# Mutating a minibinder against a DUF3533 domain-containing protein

The target was a DUF3533 domain-containing protein from Bacillus swezeyi.

Target sequence: MVFSLPLIPSIHPTPKNLPIAIINEDQGVELPGQGKINVGADIVFQIKNAQQAEESTVQWIEVKNEKIVREELNERKYYAALIIPKNSSRKQSSFLTAHPAGAEVKILINQGANTMAGNTAGQMLNQVVENINQHVKEYTLTALEKQGAALKVQQAGALASPISKKTENVNETGAYSANGNAPVSLVQLL

Starting minibinder: SALEKLLKLQEEFKKFEASILKAAEDDDDDDDDDFFIEEFYEDLKAIYKERMDKLKEELEEEN

Predicted complex (target, then binder):
Amino acid sequence: MVFSLPLIPSIHPTPKNLPIAIINEDQGVELPGQGKINVGADIVFQIKNAQQAEESTVQWIEVKNEKIVREELNERKYYAALIIPKNSSRKQSSFLTAHPAGAEVKILINQGANTMAGNTAGQMLNQVVENINQHVKEYTLTALEKQGAALKVQQAGALASPISKKTENVNETGAYSANGNAPVSLVQLL
Amino acid sequence: SALEKLLKLQEEFKKFEASILKAAEDDDDDDDDDFFIEEFYEDLKAIYKERMDKLKEELEEEN
Repeated sequence: MVFSLPLIPSIHPTPKNLPIAIINEDQGVELPGQGKINVGADIVFQIKNAQQAEESTVQWIEVKNEKIVREELNERKYYAALIIPKNSSRKQSSFLTAHPAGAEVKILINQGANTMAGNTAGQMLNQVVENINQHVKEYTLTALEKQGAALKVQQAGALASPISKKTENVNETGAYSANGNAPVSLVQLL
Repeated sequence: SALEKLLKLQEEFKKFEASILKAAEDDDDDDDDDFFIEEFYEDLKAIYKERMDKLKEELEEEN
């Protein structure tokens, strides 16, 4: 499975070199006729290739696991993190089976010191997930079409958003967001 | 040949079974509300077994 990601557009006045962590915990999966694949590794590869191809407002930093990145978020080393769970490849491969389920990536947003930078980083991660979703959806539909398979209701529902996201704000919200920030931002992240 | 394809597929199945066993040893909960890892593994086993059965039938027809 191959992804092509348009990474960060420069359409907003954003700080340059936003440090955002990326954590690939995906263990991959062995598939009949295809061998071993790793969706998380493909995602990381595409993000790094797009960063090399053009100057980016994001500094992507690979981190080994969620425990480390949560500690480093508390130390304010990153404004956000994207975590690809260990079962992501298995879940994505399930779209070709009778029991499809979409992978759920985690987005951690650091609200502790700079709410605007944290929210900007979160918006960039949302765009990355949306781009991944479009490519996964197209790939899955193409694969099913080649098999002559009709979509079942359960598959169609799962393909509406093949990769879901779970967003968590860390390092306290509200009281530490520079007093007087509009609280509506909580709704925007849901 | 059907024999070569069957032997290759049997080797792939061994790798798949080893990957299942390794995932269980990692001791992390991989199940979510709508995803049951055992069901996924059974679906994939069924795909392997169906393909191997077809190749065995081809070998019997060649003889």

All structures and outcomes below were computed from a model and, though plausible, have not been checked by experiment.

## E39Q

E39Q, in the binder's second helix, ranked better than the start and became the incumbent. The starting design had no reliable placement on the target, whereas Q39 lay against the target's loop residue H99 and hydrogen-bonded to it. A neutral amide, able to both donate and accept hydrogen bonds, may have suited that histidine better than a carboxylate.

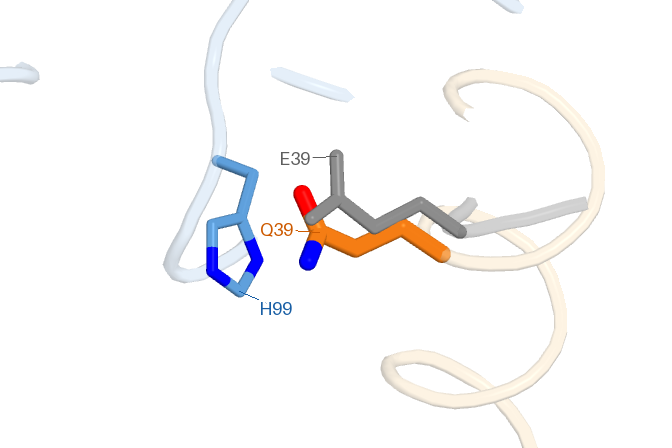
E39Q beside target H99, with the old side chain gray, the new one orange and target residues blue. Here and below, any dashes link polar atoms that lie close in one sampled model; only those that persist from model to model count as bonds in the text.

## F40E

Predicted binding was far weaker with F40E. The second-helix F40 had rested on target V29, R90, S93, S94 and T97, and with glutamate the model could no longer place the binder reliably. A charged group was probably a poor substitute for that broad nonpolar ring.

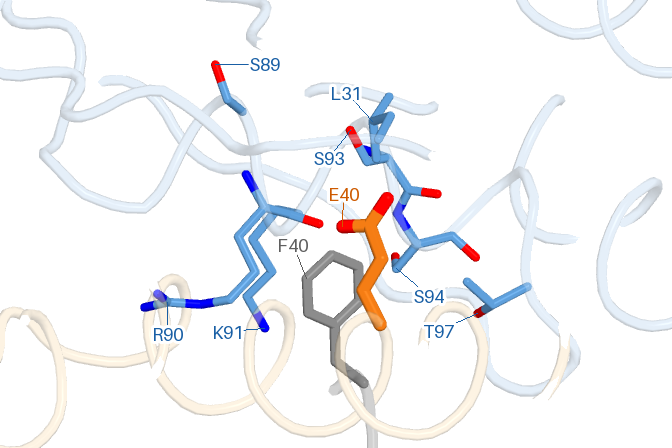
F40E laid onto the earlier pose, with target residues including R90, S93, S94 and T97.

## D32N and F36M

This design ranked worse than the incumbent. In the second helix, D32 had hydrogen-bonded to target N87 and formed salt bridges with R90 and K91, while F36 lay against target R90, K91, S94 and A101. The pose became uncertain, which could have reflected loss of the charge, the ring or both.

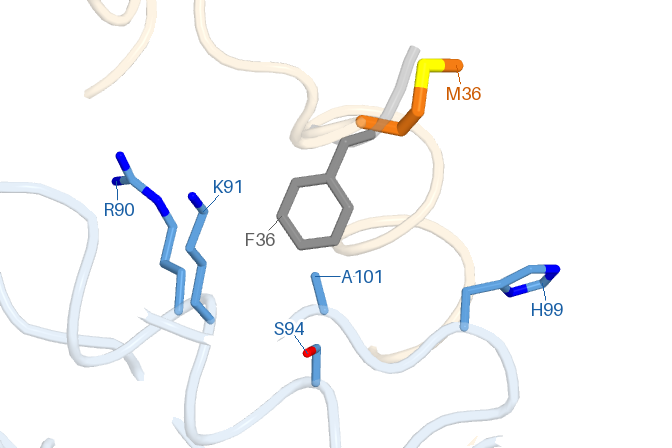
F36M with target R90, K91, S94, H99 and A101.

## L44V

L44V was computed to be favorable and was kept. The second-helix leucine had touched target L31 and P32; valine touched only P32, and the pose shifted. Binder E12 reached P32, and binder D33 engaged target N87 and K91, while binder D32 lost N87 and D30 lost its salt bridge to R90. The benefit may have come from this repositioning.

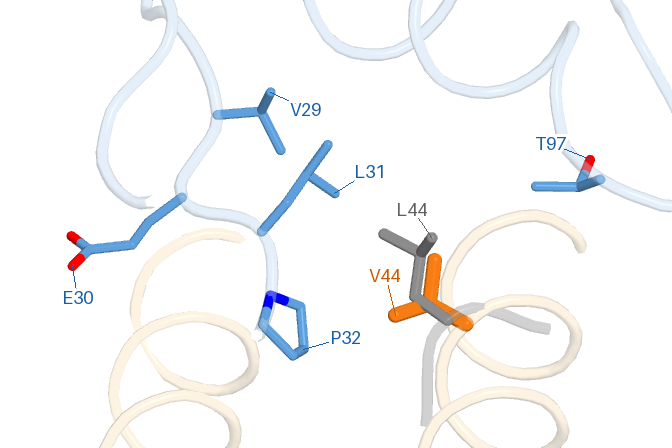
L44V with target V29, E30, L31, P32 and T97.

## I47K

Predicted affinity was higher with I47K, which was carried forward. The second-helix isoleucine had only grazed target L96 and T97, but lysine hydrogen-bonded to the L96 backbone, plausibly helped by its reach and polar tip. Binder F13 also replaced Y48 in contacting target P32.

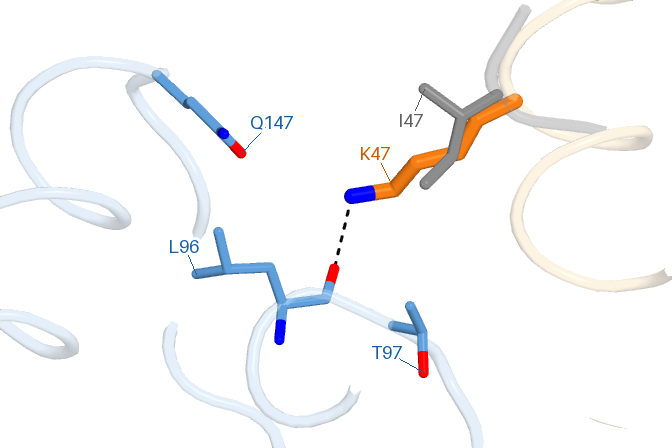
I47K with target L96, T97 and Q147.

## D33T and Q39S

Together, D33T and Q39S ranked far worse. Threonine lost the hydrogen bond that binder D33 had made to target N87. Serine still hydrogen-bonded to target H99 but no longer lay against it as glutamine had. Either loss could have mattered.

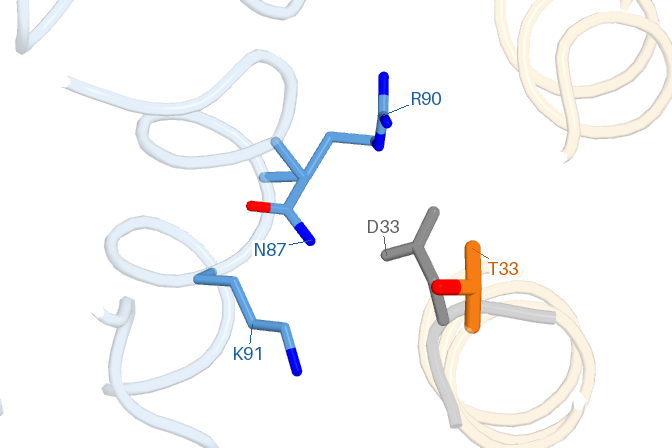
D33T with target N87, R90 and K91.

## F13W, F36I and D43N

These mutations made predicted binding much weaker. The first-helix F13 had touched target P32, F36 had covered the patch around target R90, and the second-helix D43 had hydrogen-bonded to target T97 and H99. All these sites changed at once, so the resulting uncertain pose could not be traced to one.

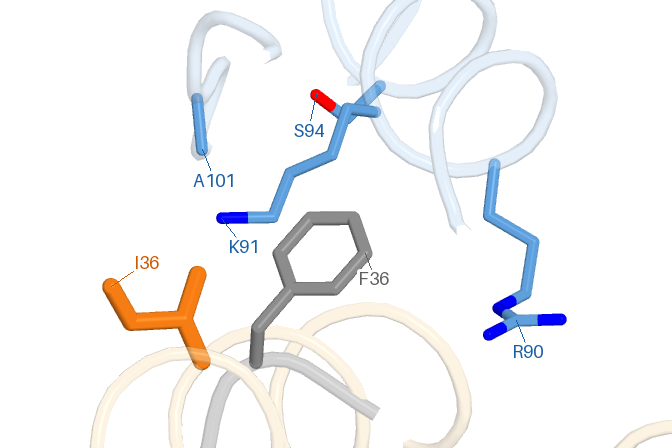
F36I laid onto the earlier pose, with target R90, K91, S94 and A101.

## E12Q, D33E and I37L

This design ranked better and became the incumbent. In the first helix, Q12 preserved glutamate's contact with target P32 and its hydrogen bond to the G33 backbone. In the second, E33 kept the bond to target N87 and added a salt bridge to K91, while L37 brushed R90, where isoleucine had made no lasting contact. The longer acid offered a plausible explanation, but it was not tested alone.

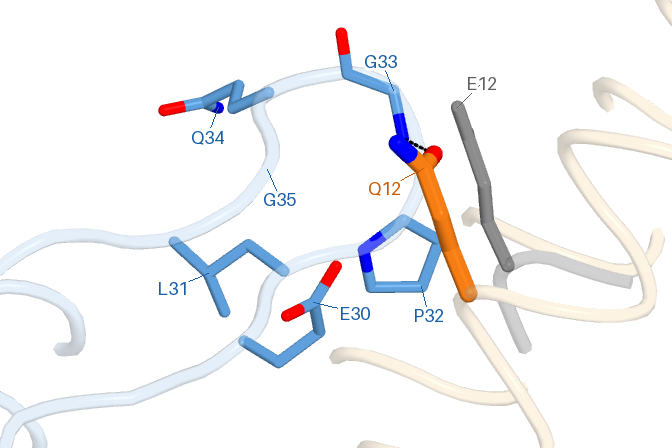
E12Q with the target stretch from E30 to G35.

## S19G and L21K

The pair S19G and L21K was computed to be favorable and was retained. Neither first-helix position touched the target consistently before or after, so contacts did not explain the gain.

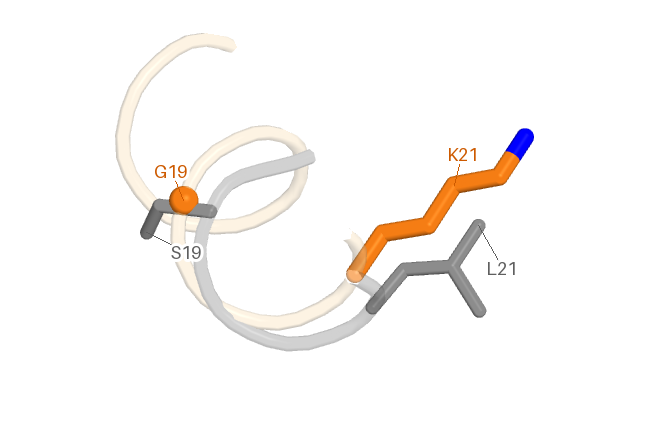
S19G and L21K, with no target residue close enough to be drawn.

## E33K and Y48K

Predicted affinity was far lower with E33K and Y48K. Binder E33 had by then paired with both target R90 and K91, and the second-helix Y48 again touched target P32. No dependable pose remained. Lysine at 33 may have been repelled by the basic target residues, although removing the tyrosine ring could also have contributed.

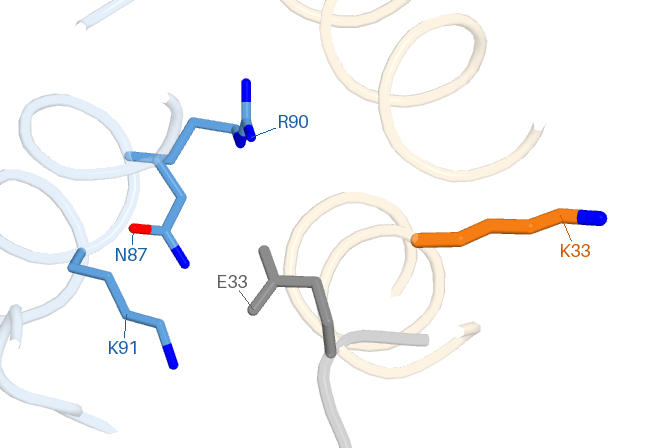
E33K laid onto the earlier pose, with target N87, R90 and K91.

## R51S

R51S left the ranking about the same and was not kept. The second-helix arginine had hydrogen-bonded to the backbone of target P32, whereas serine made no persistent contact. That bond was apparently dispensable.

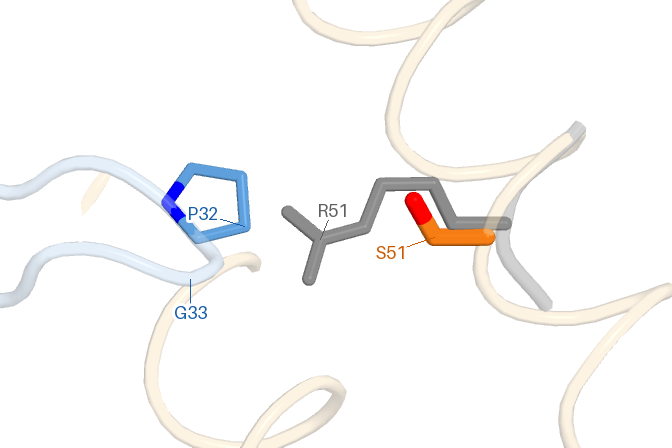
R51S with target P32 and G33.

## Q12R, F16W and V44A

The design carrying these mutations ranked far worse. Binder Q12, V44 and the first-helix F16 had all met target P32, with F16 also covering E30 and L31. Enlarging the first-helix side chains while trimming valine may have spoiled their shared fit, and the binder's placement became unreliable.

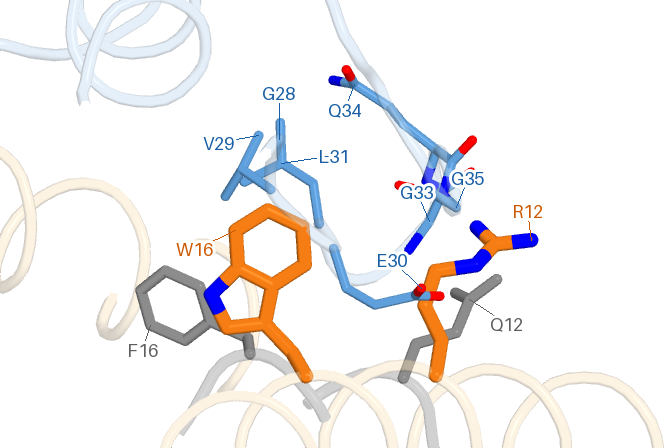
F16W and Q12R laid onto the earlier pose, with target residues including V29, E30, L31 and G33.

## F36L

On its own, F36L was computed to be strongly unfavorable. Leucine kept the contact with target A101 but lost R90, K91 and S94. Hydrophobicity alone therefore seemed insufficient: the flat phenyl ring probably spanned the long arginine and lysine side chains in a way leucine could not.

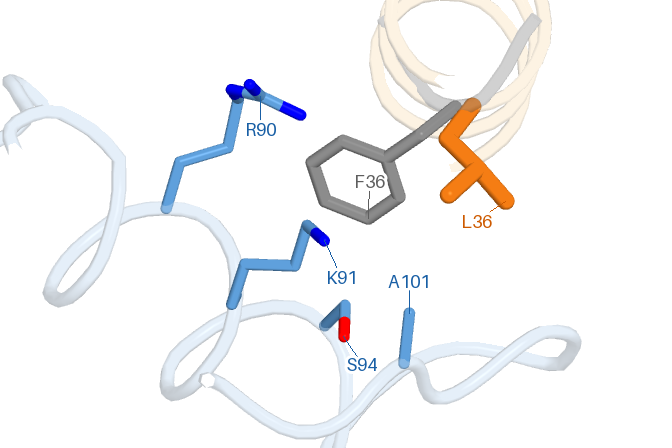
F36L with target R90, K91, S94 and A101.

## Q12Y, E33G and F36Y

Predicted binding was much weaker for this combination. Binder Y12 touched target P32 and G33 but lacked glutamine's backbone hydrogen bond. Glycine at 33 gave up the links to target N87, R90 and K91, and Y36 held no stable contact despite being aromatic. Binder F16 also lost target L31. The share of each mutation remained unknown.

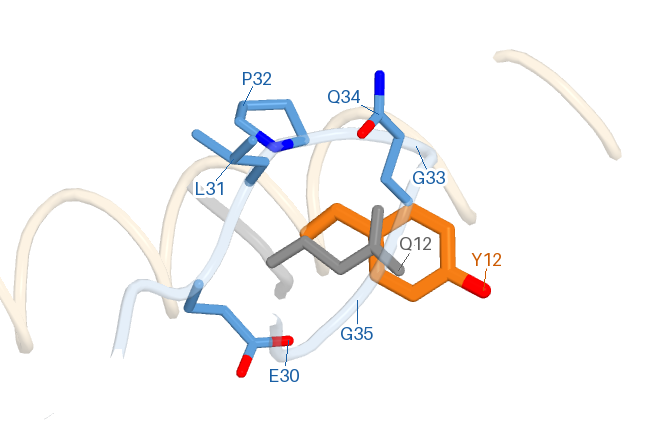
Q12Y with the target stretch from E30 to G35.

## D26Q and F40Y

With D26Q and F40Y, the design ranked far worse and its pose was uncertain. The first-helix D26 had only skimmed target Q27 and K86, whereas F40 had been extensively engaged. Tyrosine's hydroxyl may have fitted that site poorly, though the lost acid could not be excluded as a cause.

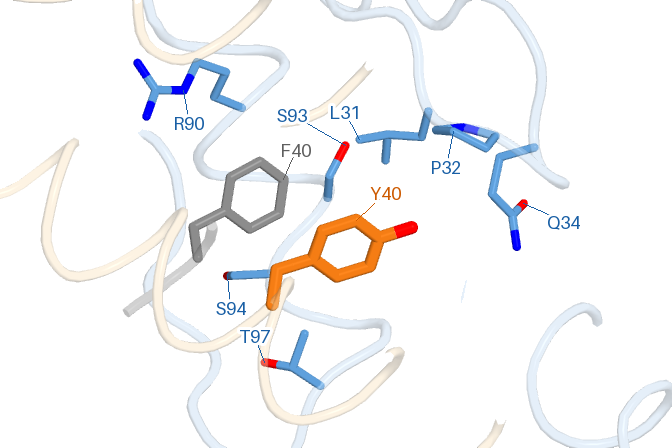
F40Y with target residues including L31, R90, S93, S94 and T97.

## D34R and R51M

Predicted affinity was higher with D34R and R51M, making this design the incumbent. Position 34, in the second helix, had no regular target contact with either side chain. M51 traded arginine's backbone hydrogen bond for a glancing touch on target P32 and G33, and binder F16 lost P32. These contacts did not account for the improvement.

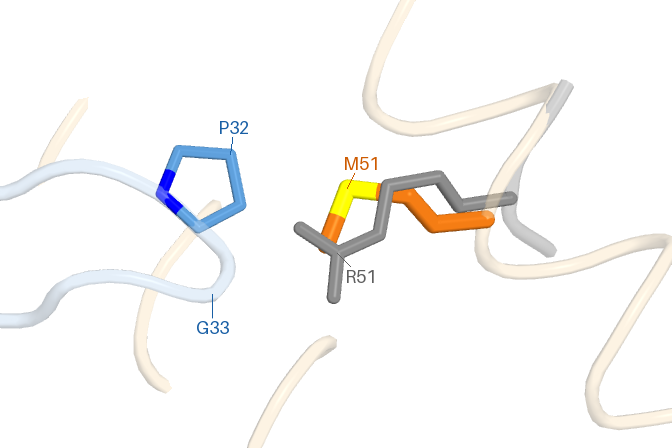
R51M with target P32 and G33.

## V44F

V44F was computed to be roughly neutral and was not adopted. Valine had by then been touching target L31 and P32, and phenylalanine extended this to S93 and T97. Binder F16 regained P32, F40 gained L31 and K47 recovered its bond to L96, but Q12 lost P32 and F40 lost T97. These changes may have offset one another.

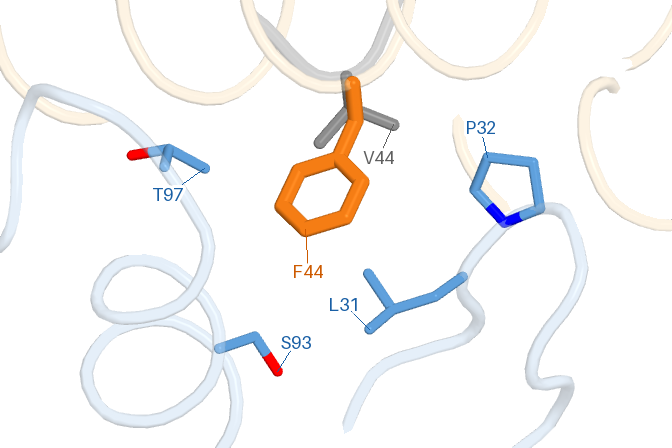
V44F with target L31, P32, S93 and T97.

## The final design

The best design was the incumbent after D34R and R51M. It ranked far better than the start, had a confidently predicted interface, and carried E12Q, S19G, L21K, D33E, D34R, I37L, E39Q, L44V, I47K and R51M.

Final sequence: SALEKLLKLQEQFKKFEAGIKKAAEDDDDDDDERFFLEQFYEDVKAKYKEMMDKLKEELEEEN

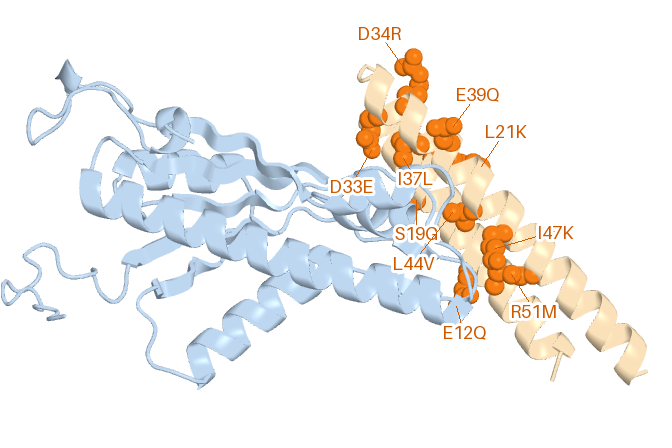
The final complex, with the target pale blue, the binder pale orange and side chains that differ from the start as orange spheres.

## What the target wants from a binder

The predictions favored phenylalanine at binder positions 36 and 40, lying across the target's helical R90, K91, S93 and S94. F36L and F40E were each very unfavorable alone, and every combination that altered either ring ranked worse.

Polar residues flanked these rings. The model favored an acid at binder 33, facing target N87, R90 and K91, and glutamine at 39 against target H99. Binder D43 hydrogen-bonded to target T97 and H99, and D27 paired with target K86. Designs lacking the acid at 33 or 43 ranked far worse, though each also carried other mutations.

The target's V29 to G33 stretch was met by the binder's nonpolar L9, F13, F16, V44 and Y48, with Q12 hydrogen-bonding to its backbone. At 44, valine ranked above leucine and about level with phenylalanine, so size alone was no guide. Lysine was favored at 47, although its hydrogen bond was absent from the final model, and position 51 tolerated substitution.

Overall, the predictions favored preserving both phenyl rings and their polar neighbors, and avoiding charge at 40, leucine at 36 and, less certainly, a positive charge at 33.